Mutations in an antibody Fv directed at a Bacillota flagellar protein

Target, a flagellar protein from Bacillota: MLHQQAQKQQGVKLSAHAQKRLQQRDIVLGEADMAKINKAVQQAADKGAKDSLLLYGDMALIASVKNKTVVTAMDGQSMKDHVFTNIDSAVVIK

Starting Fv, with heavy (HC) and light (LC) chains each numbered sequentially: VH: QVQLLESGAELARPGASVKLSCKASGYDFALFSMQWVRQRPGQGLEWIGAILPIVDLIRYSQKFKGKATLTADTSSSTASMQLSSLASEDSAVYYCARILQYSAYWGQGTSVTVSS VL: DIQMTQSPSSLSASLGGKVTITCKANQDIDDNLAWYQHKPGKGPRLLIYYASNLKSGISSRFSGSGSGRDYSFSISNLEPEDAATYYCLQLYSFPRTFGGGTKLEIK

Co-folded model of the target and the binder:
Amino acid sequence: MLHQQAQKQQGVKLSAHAQKRLQQRDIVLGEADMAKINKAVQQAADKGAKDSLLLYGDMALIASVKNKTVVTAMDGQSMKDHVFTNIDSAVVIK
Amino acid sequence: QVQLLESGAELARPGASVKLSCKASGYDFALFSMQWVRQRPGQGLEWIGAILPIVDLIRYSQKFKGKATLTADTSSSTASMQLSSLASEDSAVYYCARILQYSAYWGQGTSVTVSS
Amino acid sequence: DIQMTQSPSSLSASLGGKVTITCKANQDIDDNLAWYQHKPGKGPRLLIYYASNLKSGISSRFSGSGSGRDYSFSISNLEPEDAATYYCLQLYSFPRTFGGGTKLEIK
Repeated sequence: MLHQQAQKQQGVKLSAHAQKRLQQRDIVLGEADMAKINKAVQQAADKGAKDSLLLYGDMALIASVKNKTVVTAMDGQSMKDHVFTNIDSAVVIK
Repeated sequence: QVQLLESGAELARPGASVKLSCKASGYDFALFSMQWVRQRPGQGLEWIGAILPIVDLIRYSQKFKGKATLTADTSSSTASMQLSSLASEDSAVYYCARILQYSAYWGQGTSVTVSS
Repeated sequence: DIQMTQSPSSLSASLGGKVTITCKANQDIDDNLAWYQHKPGKGPRLLIYYASNLKSGISSRFSGSGSGRDYSFSISNLEPEDAATYYCLQLYSFPRTFGGGTKLEIK
């Protein structure tokens, strides 16, 4: 029997709002993208963050760490225009 | 080994301004909100504001809007707070802190004394 | 802004006794509440996070409970070094809000 490593935390999902934002920008997140996002949310969780900003290329994602959910996605211009007052940390995804 | 090292004590006259600094080490400064808290003599802790340096996101307690101005310099890992139009009620110990759900790191406190 | 009402403002208690301090929020904060100990000349010390979780290295004589708007903090088997001022802090949203504090004296 081949060795299996139980690595991946399950549970980071995209909200309907986040999916709509990504579709509007013709962005498709593949399996590798979602793995990086899962890792970033876990890094934020390990440090005790509640709401985290994920900087992924020219895209910004807002994640609820407790709910393991990407709540919205936006470009860098939109970050200045809206209510992100609850963000306590950020993760840079490369 | 997170450390927050605050600037030295300040003595100021009414109407002046002071700038307090907080140098961070042991973590990626730009990625976490730096928060500021004060304690006046005989009073409780008061939250002033926070800055998330990587996007320059600043939040203030309503009481301190117009009194405090928060900045951050990521090249030196230093957060700063300017206090303007100082009055006697601004005499206090001022703390910088990195406060998250599971952990908190506090500076040693900076005393500000406002006297004529 | 979220308001935190902490009671009592002061307590006096005997060695070996137990005390309880309460904080009430003006809205549901979903257990996003911390308890801090503050002694003169030192920075505040985190004791309890997420309403009920004991911070690593903190004595099990400290405990927290509650949910929604209503939270409690207790110290059992009081020791002289427990003399301090205690604060709740809501971490649900910015701006953050401390309770008014409870000064504990050991007689």

All structures and outcomes below are unverified predictions from a structural model, not measurements.

(1) LC N32T changed a CDR-L1 residue that lay against target K50. Predicted binding improved relative to the starting design. The threonine still touched K50, while HC L57 gained target I87 and HC V55 lost target M79. These shifts did not clearly explain the gain. The variant became the baseline, the best design so far.

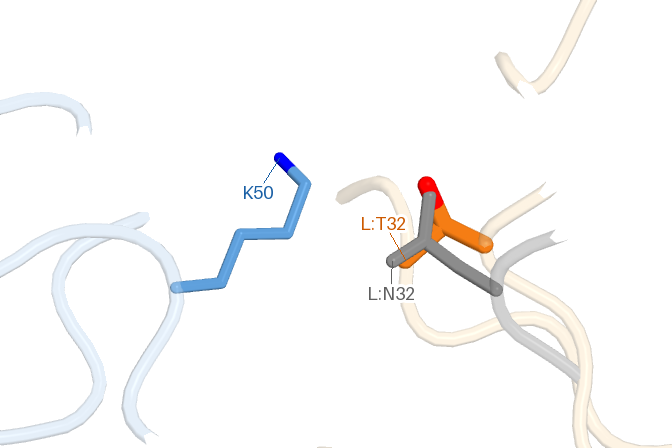
LC N32T beside target K50, with the old side chain in gray, the new one in orange and target residues in blue. In every panel, a dashed line is a polar contact in that particular model; some don't hold up in repeat predictions, and the text doesn't count them.

(2) HC Y102R, HC A104G and LC D30S were combined. In CDR-H3, Y102 had hydrogen-bonded to the target A45 backbone and rested on D46, K47 and G48, while A104 made no lasting contact. D30 had formed a salt bridge and a backbone hydrogen bond with target K66. This sequence was predicted to bind far more loosely and was discarded. R102 retained only G48, and neither G104 nor S30 engaged the target. Losing the aromatic ring and the charge pair probably hurt, although their effects were not separated.

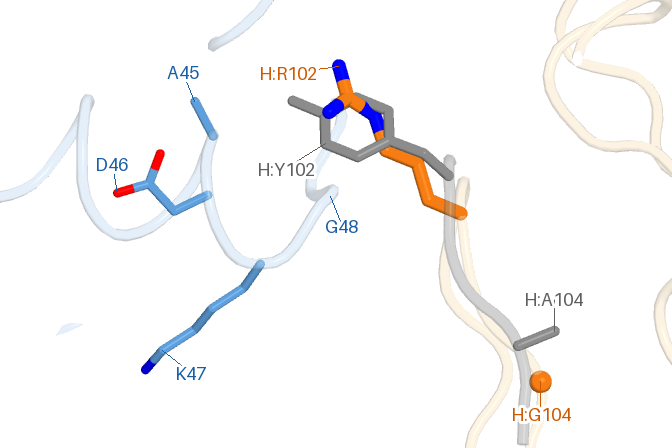
HC Y102R and A104G with target A45, D46, K47 and G48.

(3) HC V55S replaced a CDR-H2 valine that touched target L53. With this mutation, the modelled complex was less stable, and the baseline stood. The serine contacted target M79 instead, and HC L52 and L100 lost target I87 and G48, respectively. A small polar side chain was probably a poor partner for this hydrophobic patch.

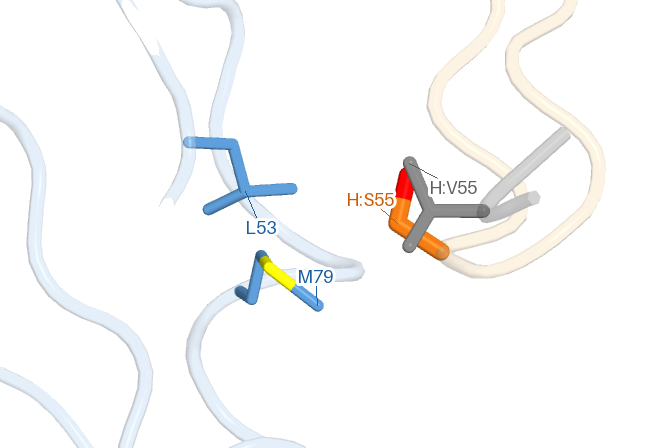
HC V55S with target L53 and M79.

(4) HC L31S, HC Y102I and LC D31S came next. L31, in CDR-H1, had lain against target A90 and shared a backbone hydrogen bond with it. Y102 had spanned target A45 to G48, and D31 had no persistent partner. Applied to the baseline, the set strongly disfavored predicted binding and was dropped. HC S31 kept the backbone bond and added a hydrogen bond to A90, but lost the packing. I102 reached only K47 and G48, and LC S31 remained unengaged. Reduced nonpolar coverage may have outweighed the added bond.

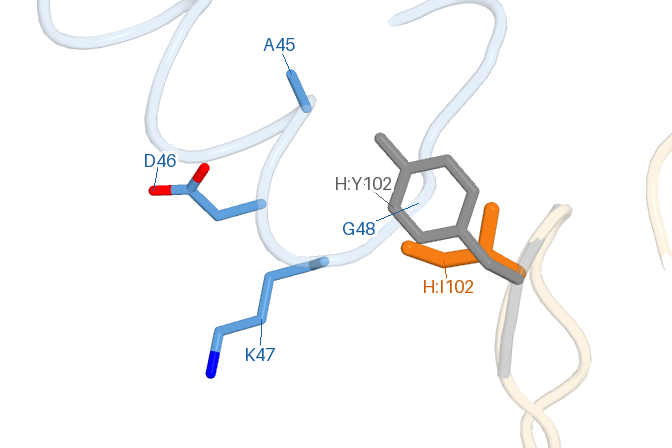
HC Y102I with target A45, D46, K47 and G48.

(5) HC Y102F, HC S103T and LC S93T were introduced together. Y102 had bonded to target A45 and covered D46 to G48, whereas S103 and S93 only grazed target K47 and N86, respectively. The computed verdict was favorable, and all three entered the baseline. F102 gave up the A45 bond but still covered D46 to G48, suggesting that the ring mattered more than the hydroxyl. T103 hydrogen-bonded to the K47 backbone and T93 settled against N86, so either could have contributed.

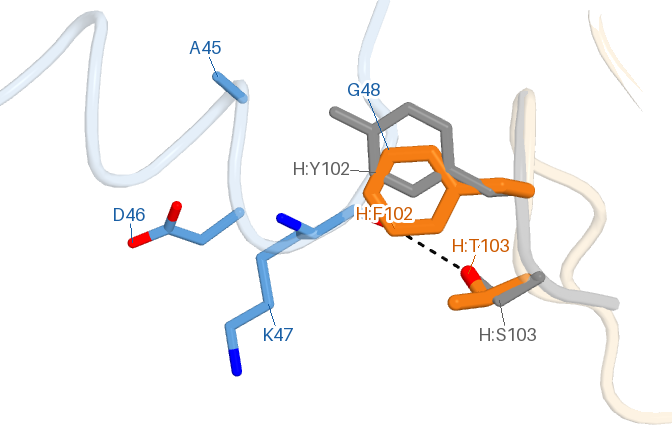
HC Y102F and S103T with target A45, D46, K47 and G48.

(6) HC R59M, HC L100W and LC F94W altered three loops. R59 had hydrogen-bonded to the backbone of target T85 and I87, and L100 had touched target K47, G48 and D88. F94 had contacted target N86 and D88, with a backbone bond to N86. The mutations made predicted binding much weaker and were rejected. The model could not place the antibody reliably, so no new contacts could be read. Two tryptophans may have crowded the area around D88, and methionine could not replace arginine's hydrogen bonds.

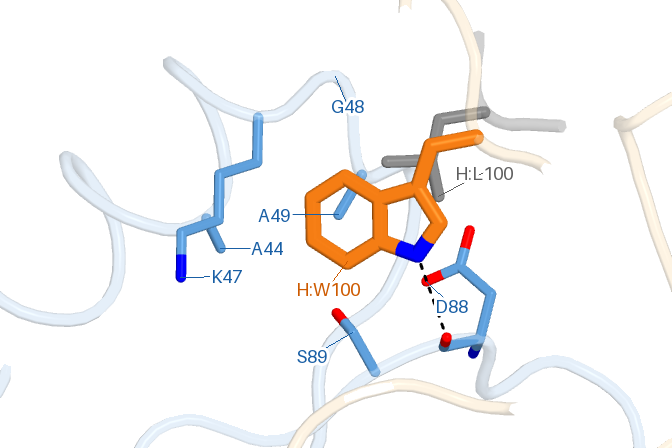
HC L100W with target A44, K47, G48, A49, D88 and S89.

(7) This variant carried HC S33M, LC Y92D and LC F94Y. Through their backbones, S33 had bonded to target D88, Y92 to K50 and F94 to N86, with F94 also touching N86 and D88. Predicted binding was essentially unchanged, and the baseline was retained. M33 added packing against I87 and D88, D92 formed a salt bridge with K50, and Y94 bonded to the I87 backbone. Losses may have offset these gains: HC R59 released I87, HC L57 left target F84 and LC T93 left N86.

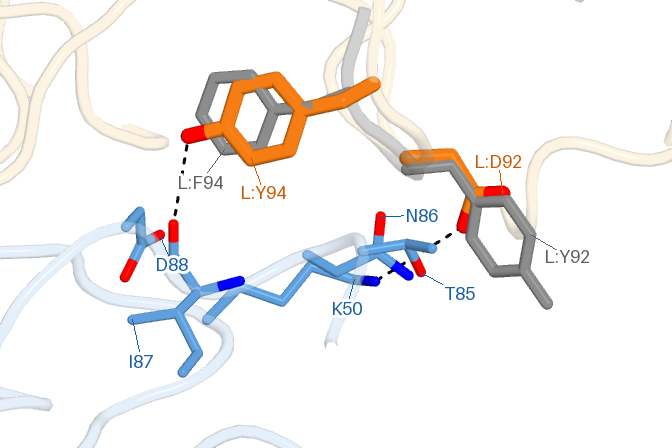
LC F94Y and Y92D with target K50, T85, N86, I87 and D88.

(8) HC L31R, HC I54K and LC L91H replaced three aliphatic residues. L31 had met target A90, I54 had rested on target L55, and L91 had only brushed target K50. The resulting sequence was predicted to bind far more loosely and was not kept. No dependable binding geometry emerged. Placing positive charges against the nonpolar A90 and L55 was a plausible cause, although the histidine could not be excluded.

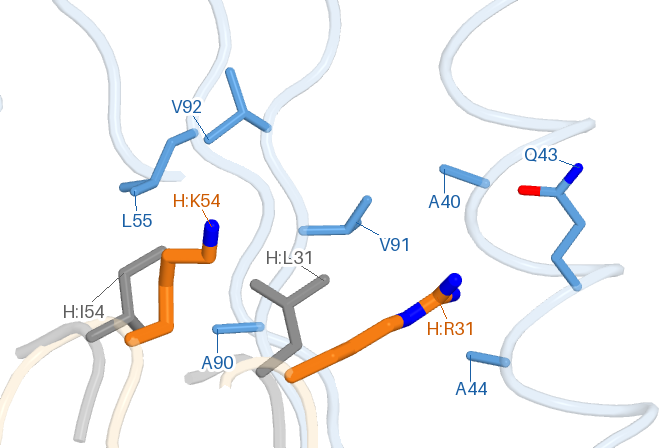
HC L31R and I54K with target A40, Q43, A44, L55, A90, V91 and V92.

(9) HC L57M was combined with LC D30E and LC Y92R. L57 had touched target F84 and I87, D30 had paired with target K66, and the Y92 backbone had bonded to target K50. With these mutations, the modelled complex was far less stable, so the baseline stood. M57 shifted to M79, E30 paired with K50 instead of K66, and R92 brought a positive charge close to K50. Repulsion and the lost K66 pairing probably outweighed new bonds from LC R96 to target N86 and D88.

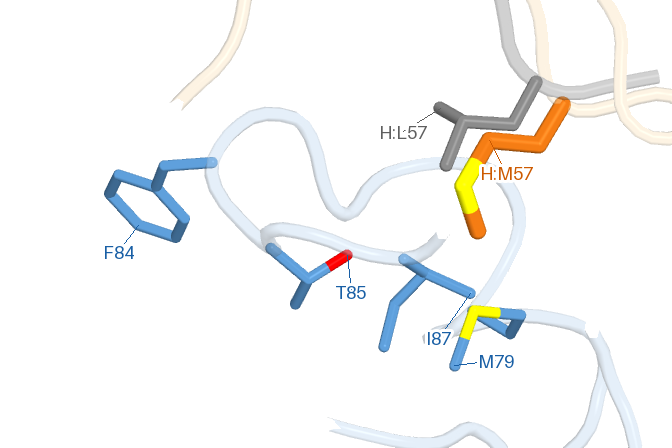
HC L57M with target M79, F84, T85 and I87.

(10) HC R59Y replaced the CDR-H2 arginine that bonded to the backbone of target T85 and I87. Applied to the baseline, it disfavored predicted binding and was dropped. The tyrosine bonded to the backbone of F84 and I87 and lay against F84 and T85. These seemingly adequate contacts did not explain the decline.

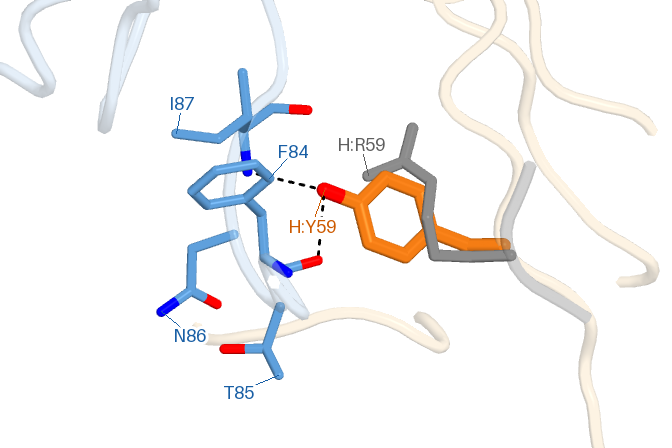
HC R59Y with target F84, T85, N86 and I87.

(11) HC L52G, HC V55F and LC Y92N were made together. L52 had contacted target I87 and S89, V55 had contacted L53 and F84, and the Y92 backbone had bonded to K50. The computed verdict was strongly unfavorable, and none was retained. G52 lost contact with the target, F55 touched L53 and M79, and HC L57 lost F84. N92 added a hydrogen bond to K50, which probably could not compensate for the space left by removing the leucine.

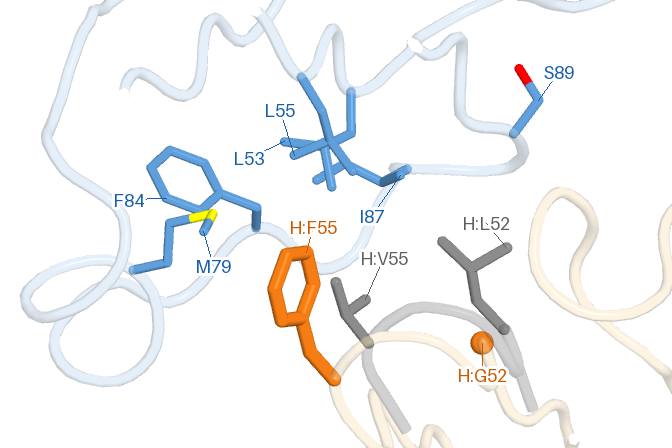
HC V55F and L52G with target L53, L55, M79, F84, I87 and S89.

(12) This variant comprised HC L52I, HC I54M and LC Y50A. L52 had lain against target I87 and S89, I54 against L55, and Y50 at the fringe of target K50 and K66. The set made predicted binding much weaker and was discarded. The complex could not be modelled with confidence, leaving the cause uncertain. Both HC mutations preserved hydrophobicity, so side-chain shape may have mattered there, or the LC tyrosine may have contributed more than its marginal contacts implied.

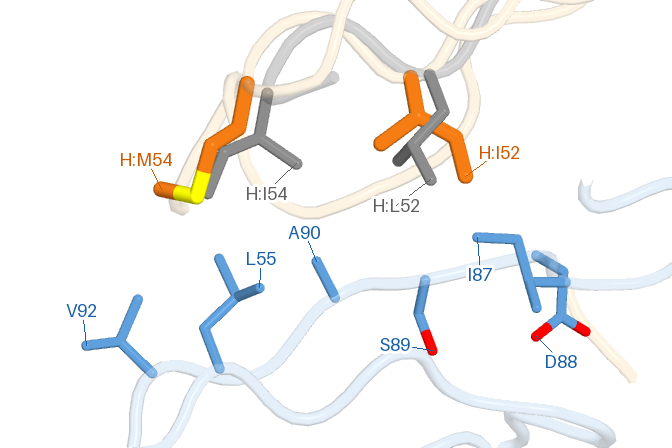
HC L52I and I54M with target L55, I87, D88, S89, A90 and V92.

(13) HC Q101L changed a CDR-H3 residue that touched target G48 and K50 and shared a backbone hydrogen bond with G48. Predicted binding weakened relative to the baseline, which was kept. The leucine preserved these contacts, but HC L100 and T103 lost target K47, and HC L52 lost I87. Glutamine may have better suited the polar surroundings of K50 or better positioned its loop.

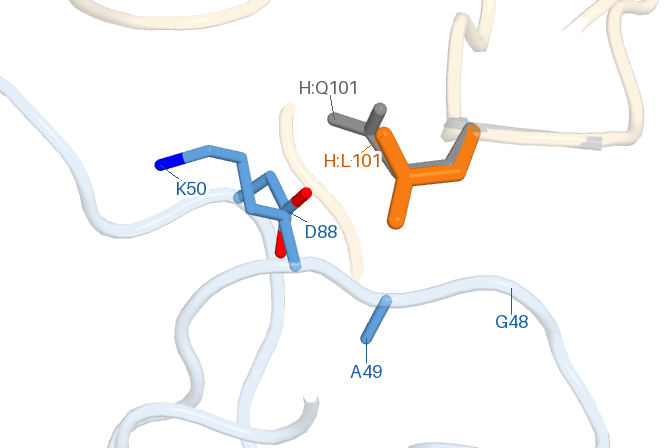
HC Q101L with target G48, A49, K50 and D88.

(14) LC L91T, F94Y and R96Y all lay in CDR-L3. L91 and R96 had only skimmed target K50 and D88, respectively, while F94 had touched N86 and D88 and bonded to N86 through its backbone. This sequence was predicted to bind more tightly and became the baseline. T91 and Y96 remained peripheral. Y94 held N86 and bonded to the I87 backbone, as did HC S33, while HC R59 released I87 and HC T103 released K47. The rearranged bonds may have helped, but F94Y had also appeared in the neutral variant 7 and could not be credited alone.

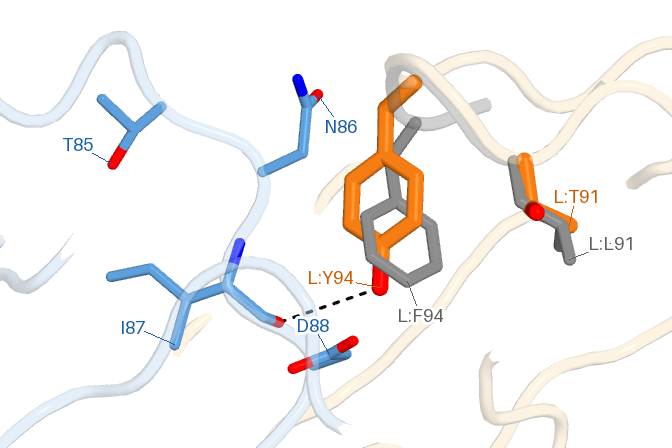
LC F94Y and L91T with target T85, N86, I87 and D88.

(15) HC S33M and LC Y92D were combined with HC R59S. S33 had bonded to the backbone of target I87 and D88 and touched D88, R59 now only grazed T85, and the Y92 backbone had bonded to K50. With these mutations, the modelled complex was about as stable as before, and the baseline stood. M33 rested on I87 and D88, D92 kept the backbone bond without forming a salt bridge, and S59 had no partner. Added packing may have been offset by LC T93 and Y94 losing their bonds to target N86.

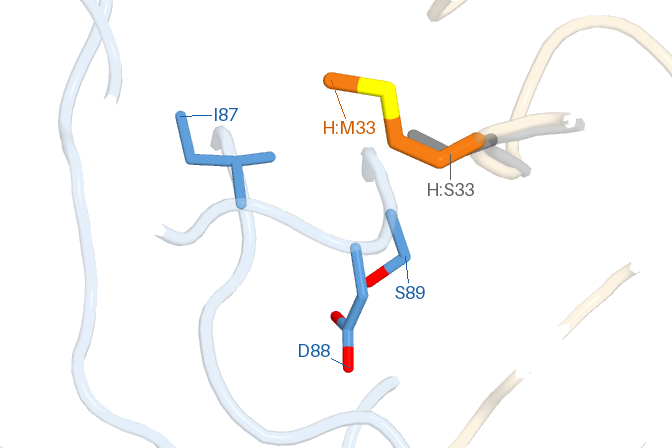
HC S33M with target I87, D88 and S89.

(16) HC S33M and LC Y92D were combined with HC A104G. S33 had again engaged target I87 and D88, and Y92 had engaged K50, while A104 had no lasting contact. Applied to the baseline, the set favored predicted binding and was adopted. M33 lay against I87 and D88 and kept the backbone bond to D88. D92 formed a salt bridge with K50 and a backbone bond to N86, while G104 remained unengaged. Packing and charge pairing probably helped, but the contrast with variant 15 suggested that retaining R59, introducing G104, or both also mattered.

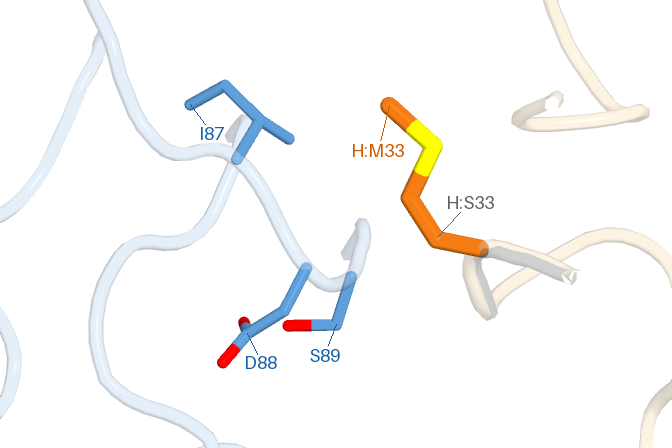
HC S33M with target I87, D88 and S89.

(17) HC Q101H, LC Y50W and LC D92Y were tested together. Q101 had contacted target G48 and K50, Y50 had rested on K66, and D92 had paired with K50 and bonded to N86. The computed verdict was strongly unfavorable, and the baseline was kept. H101 retained G48 but lost K50, W50 still touched K66, and Y92 made only a backbone bond to K50. Loosening the hold on target K50 from both chains was a likely cause.

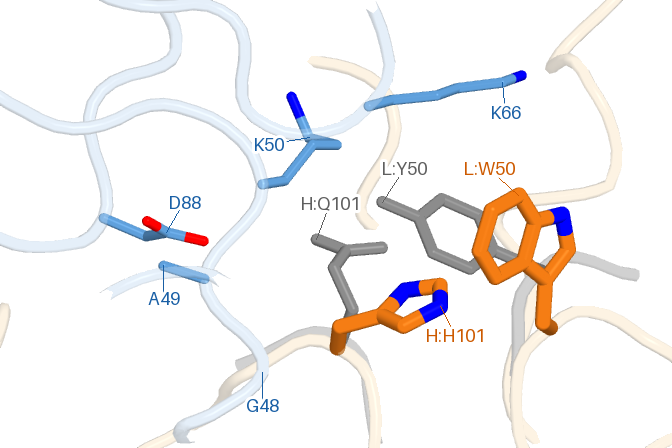
HC Q101H and LC Y50W with target G48, A49, K50, K66 and D88.

(18) HC I54V and V55Y were combined with LC D92K. I54 had touched target L55, V55 had touched L53, L55 and M79, and D92 had engaged K50 and N86. The mutations made predicted binding weaker and were rejected. The shorter V54 lost L55, while Y55 reached no further partners and HC L52 lost S89. K92 made backbone bonds to K50 and N86 but no salt bridge. The lost packing and charge pairing probably both contributed.

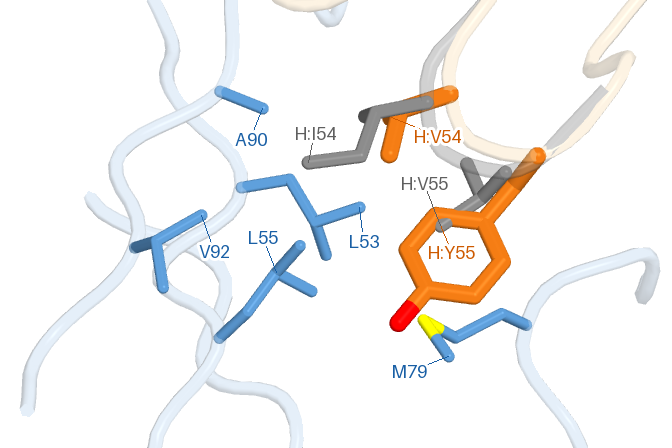
HC V55Y and I54V with target L53, L55, M79, A90 and V92.

Variant 16 was the best overall, with a confidently modelled interface and predicted binding far better than that of the starting design. It carried HC S33M, Y102F, S103T and A104G, and LC N32T, L91T, Y92D, S93T, F94Y and R96Y.

Final sequence: VH: QVQLLESGAELARPGASVKLSCKASGYDFALFMMQWVRQRPGQGLEWIGAILPIVDLIRYSQKFKGKATLTADTSSSTASMQLSSLASEDSAVYYCARILQFTGYWGQGTSVTVSS VL: DIQMTQSPSSLSASLGGKVTITCKANQDIDDTLAWYQHKPGKGPRLLIYYASNLKSGISSRFSGSGSGRDYSFSISNLEPEDAATYYCLQTDTYPYTFGGGTKLEIK

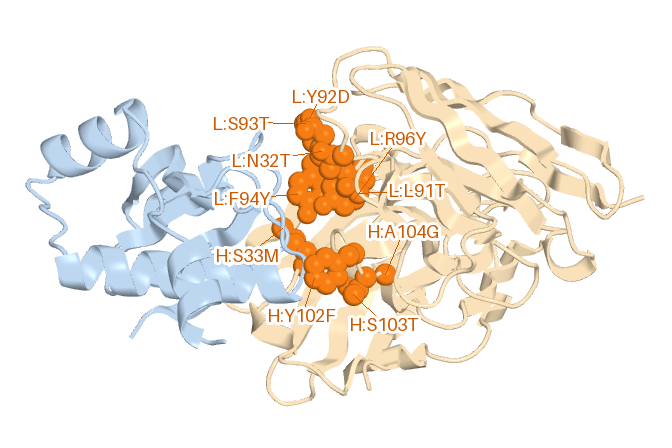
The final complex, with the target in pale blue, the binder in pale orange and side chains that differ from the start as orange spheres.

The predictions favored backbone hydrogen bonds from HC L31, M33 and Q101 to target A90, D88 and G48, supported by aliphatic side chains. HC L31 and L52 covered target A90, M33 and L100 met D88, and I54 and V55 together covered the hydrophobic patch of L53, L55 and M79. Target K47 suited aromatic rings at HC 32 and 102, and tyrosine at LC 94 engaged target N86 and the I87 backbone. The target's lysines were best served by acidic partners, LC D30 for K66 and LC D92 for K50, with HC Q101 and LC T32 also flanking K50 and LC Y50 against K66.

Single mutations argued against serine at HC 55, tyrosine in place of HC R59 and leucine in place of HC Q101. Less directly, combined mutations suggested avoiding positive charge at LC 92, loss of the ring at HC 102, small or charged residues at HC 31, reshaping of HC 52 and 54, and tryptophans near target D88.